Researcher: The target is a phosphotyrosine protein phosphatase I domain-containing protein from Alteromonadales.

Target sequence: MNILFLCTSNLNRCKTAEDHFAVKDPLRVYRSAGLSEKECKRNSTTLCSEELLEWADVVFVMEDEHVRRIEQYTGQRFLDKVINLNIPDVYQYGESALIEQLEKRRQAMQFEELFARIESQSSARAALRLFEVSATELAETYQSGSEELAVTFKPSLTEKQS

Starting minibinder sequence: NAEIEELERIIKRAEELLEGAEQNLKMEEAKGDPENAELIARLKTQRSQAMRAKKIAKAEYEAAVQ

Structure prediction before any mutation:
């Protein structure tokens, strides 16, 4: 299973995520890239490509602007596998506070359950789980921004089937 | 046929999610606020994810009943 982390420059947030999770979960494939050609060239880092987006089974981004940039360049083709971790650009590579935030997102979004459903080839359940993880993050972000969505998705209680 | 019953539940859930996602997008687009461009992109993502879930679940259901 192939996981891609994206940020602007591929220096700190997404590179830390790749390295951290590759050590913690060596049976899955983790990669990272940047969304800014200018920043990736300046820093000799990896620029995201359509090939990388196709390779990924799940794409994690760090901010809402990253979702917008993916849409700008590729339309809606890849948006169905994008999840925003909502981690601000205030950390250095490998900083313990950044790793703590990444672990909080891993736990809150239940990465292992999401990845296991994708790997079990129950594509319908995996698609629902990805929606629920992303919708929960959006609802939390929207509430903290003092805005109101017309519809808030209650957890489907998908864990009841267990 | 527990798989078929589970797929039926998933289809129903995906349809509910798609309806809600479309309503959120319509309501936010109706505001016409250019400052909400990032939220609009997130709501389009939400719609796309619900559409994909529905499409996949229906395809798996059809395969399972044949």
């Amino acid at each position: 299973m192939n996981i891609l982390f994206l940020c602007t420059s591929n220096l700190n947030r997404c590179k830390t995520a790749e390295d951290h999770f590759a050590v913690k979960d060596p049976l899955r494939v983790y990669r990272s890239a940047g969304l800014s050609e200018k920043e990736c060239k300046r820093n000799s880092t990896t620029l995201c490509s359509e090939e990388l987006l196709e390779w990924a089974d799940v794409v994690f981004v760090m901010e809402d602007e990253h979702v917008r940039r993916i849409e700008q360049y590729t339309g809606q083709r890849f948006l169905d596998k994008v999840i925003n971790l909502n981690i601000p650009d205030v950390y250095q590579y490998g900083e313990s506070a950044l790793i703590e935030q990444l672990e909080k997102r891993r736990q809150a979004m239940q990465f292992e359950e999401l990845f296991a459903r994708i790997e079990s080839q129950s594509s319908a359940r995996a698609a629902l789980r990805l929606f629920e993880v992303s919708a929960t993050e959006l609802a939390e972000t929207y509430q903290s921004g003092s805005e109101e969505l017309a519809v808030t998705f209650k957890p489907s209680l998908t864990e009841k089937q267990s | 046929n527990a798989e078929i019953e589970e797929l039926e539940r998933i289809i129903k859930r995906a349809e509910e999610l798609l309806e809600g996602a479309e309503q959120n997008l319509k309501m936010e687009e109706a505001k016409g606020d250019p400052e909400n461009a990032e939220l609009i992109a997130r709501l389009k993502t939400q719609r796309s994810q619900a559409m994909r879930a529905k499409k996949i679940a229906k395809a798996e259901y059809e395969a399972a009943v044949q």

Modeller: Every structure and binding outcome here is a computational prediction, not a measurement.

Researcher: Following E28L in the binder's first helix, with N36S and R52G in its second, how does binding compare with the start?

Modeller: The start is our parent, meaning the best design so far, and it has no reliable pose from which to read contacts. The variant is predicted to bind worse and also lacks one. Glycine may weaken the second helix, but the three effects can't be separated.

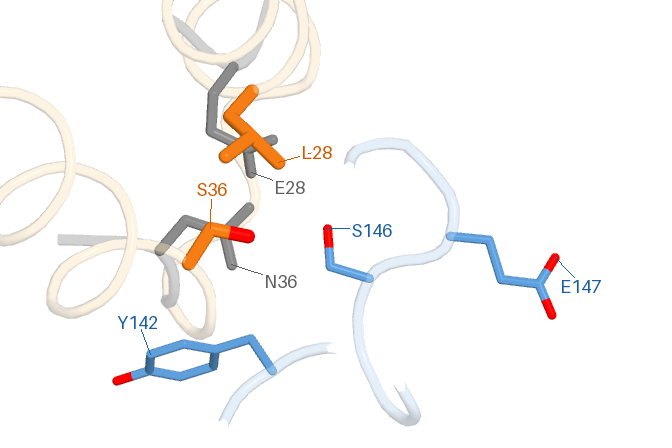
Binder mutations E28L and N36S with target Y142, S146 and E147, showing old side chains in gray, new ones in orange and target residues in blue. Throughout, dashed lines are the polar contacts of just the one model drawn; the description keeps to bonds found in a majority of the models.

Researcher: Is G20F, in the first helix, likely to harm binding?

Modeller: G20 has no assignable partner. Yes, the mutation is predicted to be harmful. It adds a large aromatic ring, but the pose stays too uncertain to explain the loss.

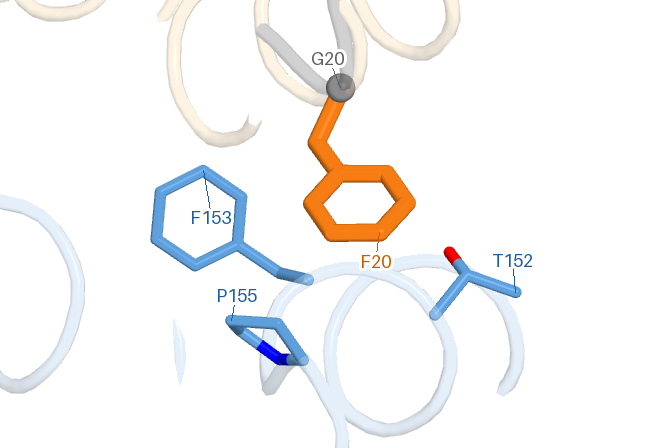
G20F with target T152, F153 and P155, the old binder overlaid on the new pose.

Researcher: Does affinity improve if G20F comes with T45F and Q49A in the second helix?

Modeller: What the original residues touch is unclear. No, predicted affinity drops. These three more hydrophobic side chains produce no dependable interface, and we keep the parent.

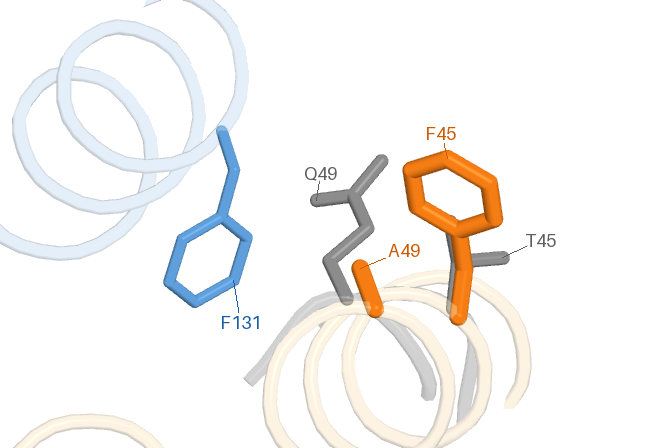
Q49A and T45F with target F131, the old binder overlaid on the new pose.

Researcher: Tell me if R42E, S48Y and E60D, all in the second helix, compromise binding.

Modeller: Their starting contacts are unresolved. Yes, modelled binding is compromised. The step reverses a charge, adds a ring and shortens an acid, with no trustworthy pose to show which matters.

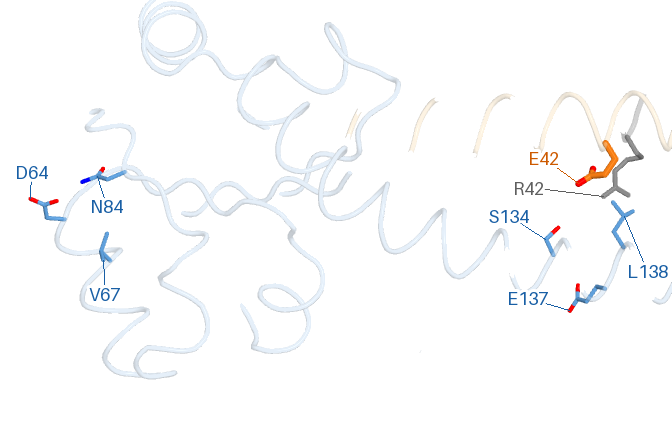
R42E with target D64, V67, N84, S134, E137 and L138.

Researcher: Imagine a binder differing from the parent only by Q49E, in the second helix. How would its affinity compare?

Modeller: Q49 can't be placed against the target in the parent. Predicted affinity is roughly unchanged. The glutamate does form a hydrogen bond to target S134, and its similar size and polarity may explain why it is tolerated. It isn't carried forward.

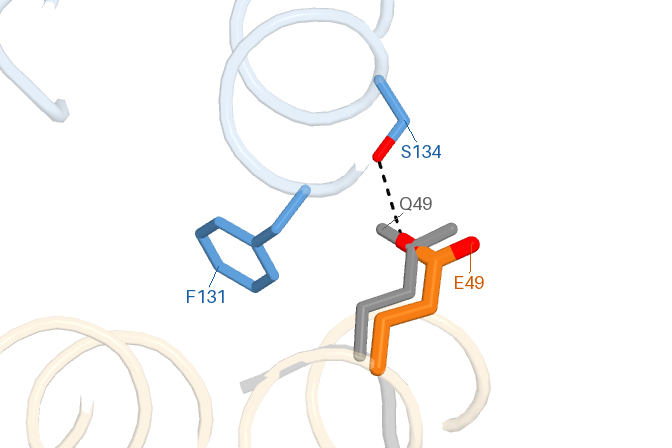
Q49E with target F131 and S134, the old binder overlaid on the new pose.

Researcher: Is A21H in the first helix, with E38K and L43N in the second, a downgrade?

Modeller: None of the old residues has a defined partner. Yes, it is a predicted downgrade, still without a settled pose. Replacing leucine with asparagine could destabilize the helix, though this step doesn't isolate that.

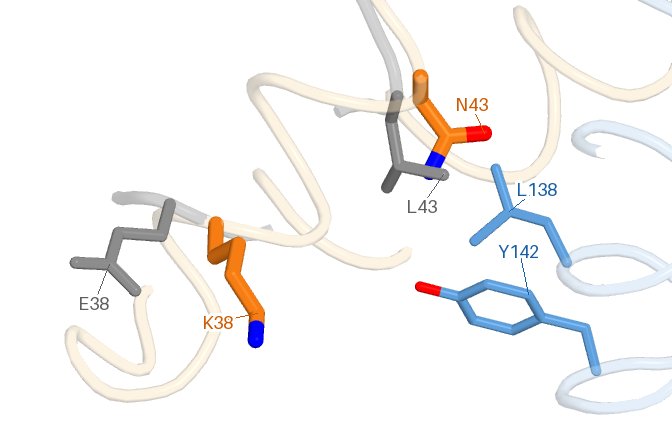
E38K and L43N with target L138 and Y142, the old binder overlaid on the new pose.

Researcher: Following Q49G, how does the binder compare with the parent?

Modeller: The glutamine's contacts remain unknown, and the variant is predicted to bind worse, with no clear placement. Since glutamate is tolerated here, the cost may come from losing a long side chain or from glycine loosening the helix.

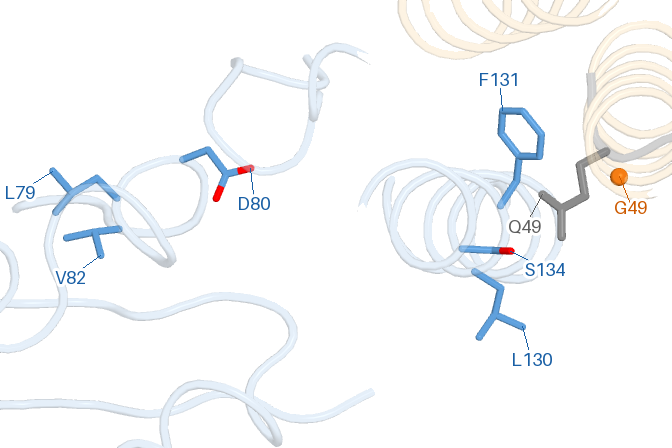
Q49G with target L79, D80, V82, L130, F131 and S134.

Researcher: Is R47Y, in the second helix, likely to be harmful?

Modeller: I can't assign R47 a partner in this parent. Yes, the prediction is that it harms binding. A flexible, positive side chain becomes a neutral aromatic one, but no reliable contacts explain the result.

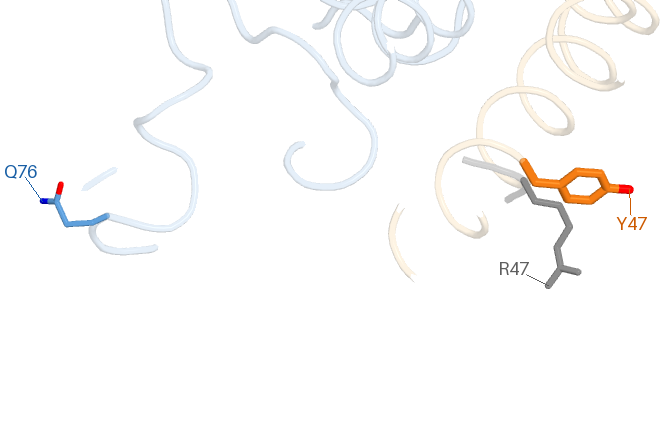
R47Y with target Q76.

Researcher: Does A53S, also in the second helix, improve affinity?

Modeller: Where A53 meets the target is uncertain. No, computed affinity drops, and the pose stays unresolved. Serine is more polar than alanine and less favorable in a helix, and either property could contribute.

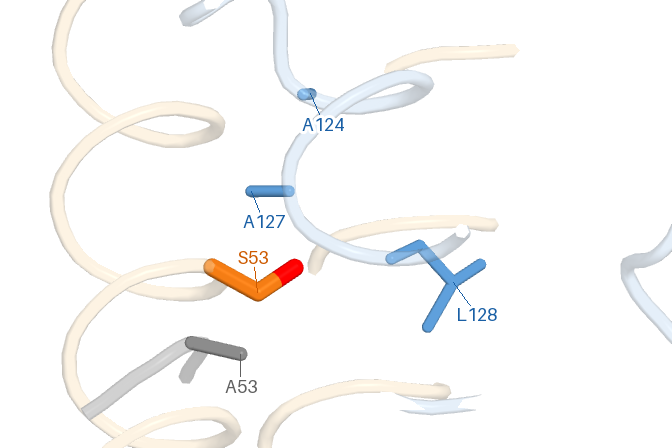
A53S with target A124, A127 and L128.

Researcher: Tell me if A21N, in the first helix, compromises binding.

Modeller: A21 has no established contact. Yes, binding is expected to suffer, and no firm pose emerges. Both this and the step containing A21H fare worse, so a small, helix-friendly residue may suit the position.

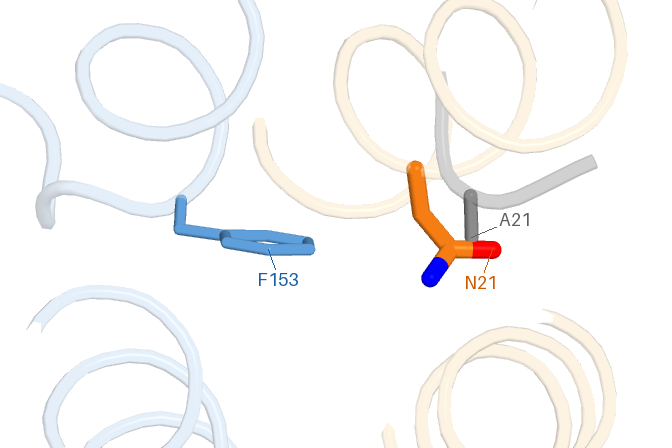
A21N with target F153.

Researcher: Imagine the parent with L7M and G20S in the first helix and N36D in the second. How would affinity compare?

Modeller: The old contacts are again undetermined. Predicted affinity is lower, with no dependable pose to say why. Every step replacing G20 has lost ground, though only G20F tests that position alone.

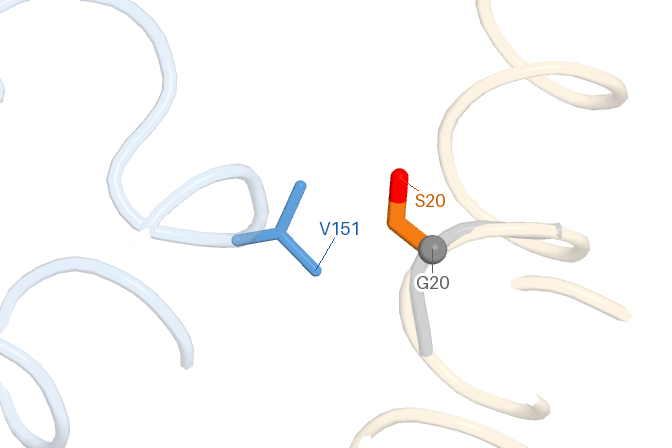
G20S with target V151, the old binder overlaid on the new pose.

Researcher: Should R42A, A50R and A53E, together in the second helix, be considered a downgrade?

Modeller: The parent gives no firm partners for these residues. Yes, it is a modelled downgrade, and the placement is still doubtful. Putting charges at two alanine positions may hurt, but so may removing the arginine.

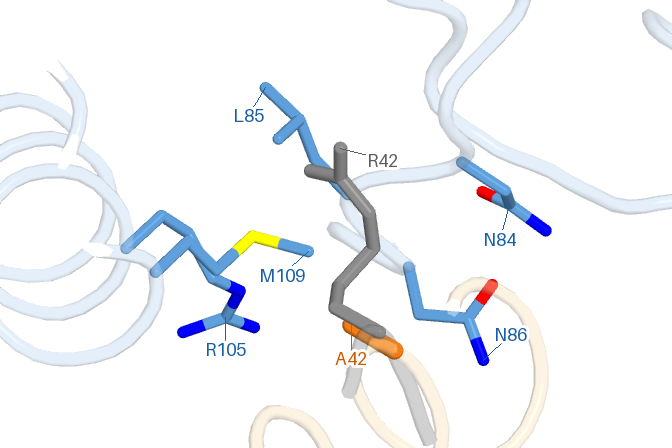
R42A with target N84, L85, N86, R105 and M109, the old binder overlaid on the new pose.

Researcher: Following A53L, how does binding compare with the parent?

Modeller: The alanine has no contact I can trust. The variant is predicted to bind better and becomes the new parent. It has a defined pose, with L53 resting against target A127 and L128. Leucine probably reaches a hydrophobic patch that alanine is too short to cover. That also fits the losses with polar serine and with the combination containing glutamate here.

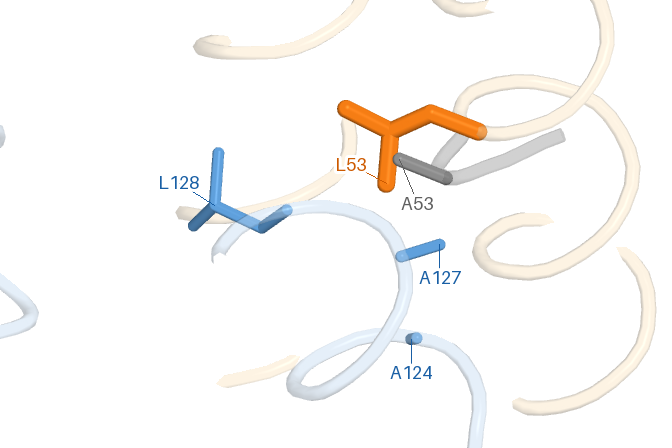
A53L with target A124, A127 and L128.

Researcher: On this parent, is I10F in the first helix likely to be harmful?

Modeller: I10 sits against target A124 and R125. Yes, harm is predicted, and the binder loses its well-defined pose. Both side chains are hydrophobic, so shape is the likely issue: the broad ring may not fit where isoleucine does.

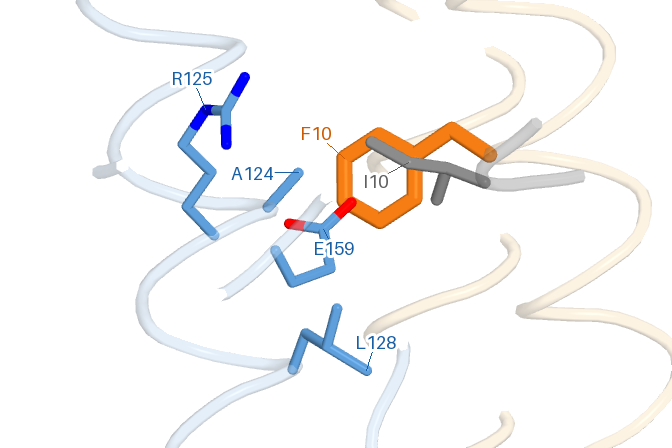
I10F with target A124, R125, L128 and E159.

Researcher: Could you tell me whether T45V, in the second helix, improves affinity?

Modeller: T45 lies against target V67 and L79. No, predicted affinity holds steady. Valine keeps only the L79 contact, and binder E60 loses its hydrogen bond to target S123. Valine is shaped much like threonine, which suggests the hydroxyl isn't essential in this pose. The parent keeps T45.

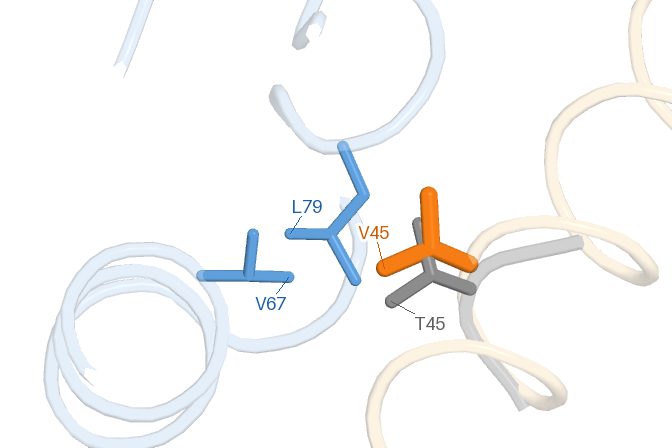
T45V with target V67 and L79.

Researcher: Tell me if R9T, in the first helix, compromises binding.

Modeller: R9 makes no consistent contact with the target. No, modelled binding is intact. Threonine makes none either, which probably explains the tolerance. Elsewhere, binder L43 gains contact with target L149, while binder E60 loses its hydrogen bond to target S123. The parent is unchanged.

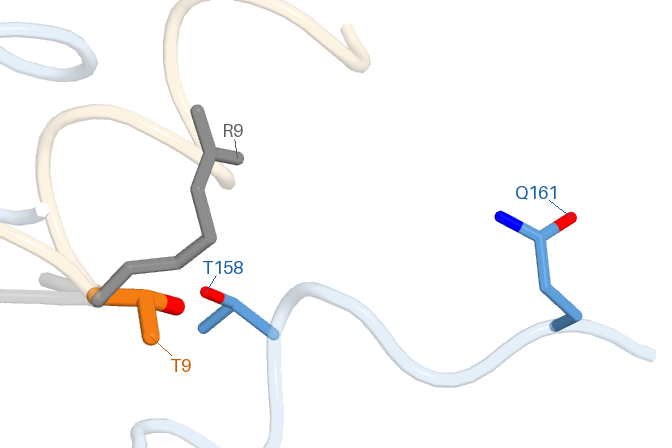
R9T with target T158 and Q161.

Researcher: Imagine the parent with K44Q, Q46N and S48V in the second helix. How would its affinity compare?

Modeller: In the parent, K44 only grazes target E71 and Q76, while Q46 leans on target F131 and F153. S48 touches target Q76 and hydrogen-bonds to it. The variant's predicted affinity is far higher, and all three mutations are carried forward.

The pose shifts. Q44 now meets target N84, N46 retains target F131 and F153 and adds L138, and V48 settles against target I83. In the binder's first helix, R13 gains contact with target L128, and N24 trades a hydrogen bond to the backbone of target V151 for one to T152. There are apparent costs too: binder L17 and Q23 lose contact with target F153 and V151, respectively, and binder E29 comes near the like-charged target D64.

Valine may favor the hydrophobic surface at I83, and the shorter side chains at 44 and 46 may let the helix seat differently, but no single mutation can take the credit.

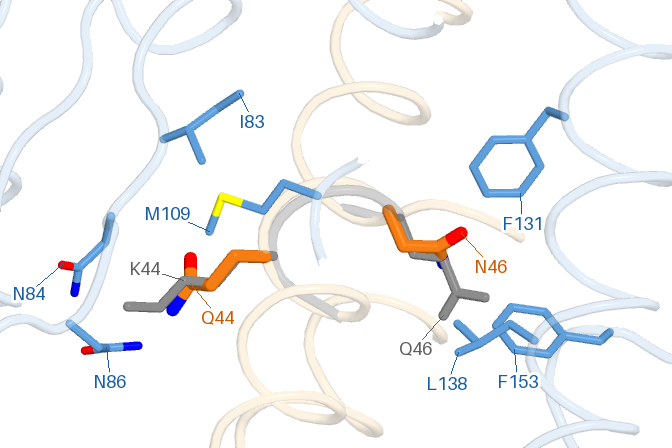
Q46N and K44Q with target I83, N84, F131, L138 and F153, the old binder overlaid on the new pose.

Researcher: Should E22R, in the first helix, be considered a downgrade from that parent?

Modeller: E22 has no persistent target contact. No, it is a predicted upgrade, and it is kept. R22 forms a salt bridge with target D80, so the gain plausibly comes from offering a positive charge to an acidic loop residue. Binder L18 and R47 also come against D80, and binder T45 against target L114. Binder E29 is no longer close to target D64, which may relieve some repulsion. In exchange, binder K55 loses its own salt bridge to D80, and binder R13 its hydrogen bond to the backbone of target K154.

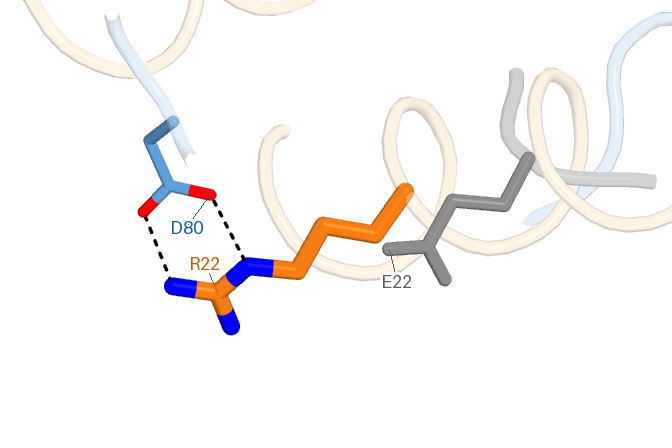
E22R with target D80.

Researcher: Which design is best overall?

Modeller: The one carrying E22R, K44Q, Q46N, S48V and A53L. It is predicted to bind far better than the start, with a confidently modelled interface.

Its sequence: NAEIEELERIIKRAEELLEGARQNLKMEEAKGDPENAELIARLQTNRVQAMRLKKIAKAEYEAAVQ

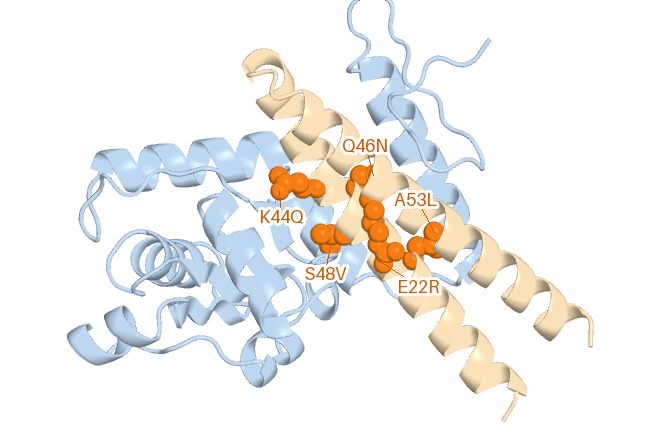
The final complex, with the target pale blue, the binder pale orange and side chains that differ from the start as orange spheres.

Researcher: What does this target want from a binder?

Modeller: The predictions favor well-fitted nonpolar side chains along the target helix bearing A124, A127, L128 and F131. Binder I10, L17, A50, L53 and I56 cover that surface, and leucine at 53 has the most direct support. A second patch seems to suit compact side chains: binder V48 meets target K81, I83 and L114, while binder A41 and T45 meet target M109.

The favored design also uses neutral amides. Binder Q44 ends up against target I83 and hydrogen-bonded to the backbone of N84, binder N46 rests on target F131 and L138, and binder Q49 hydrogen-bonds to target R117.

Around these sit complementary charges, pairing binder R22 with target D80, binder E6 with target R125, and binder R13 with target E132. Long polar side chains reach the target's backbone, from binder R47 to L79 and V82, from R52 to I118, and from E60 to A124.

On the parents where they are tried, the predictions disfavor aromatic rings at binder positions 10, 20 and 47, asparagine at 21, glycine at 49 and serine at 53. Most of those mutations lack a reliable pose both before and after, so the reasons for avoiding them remain tentative.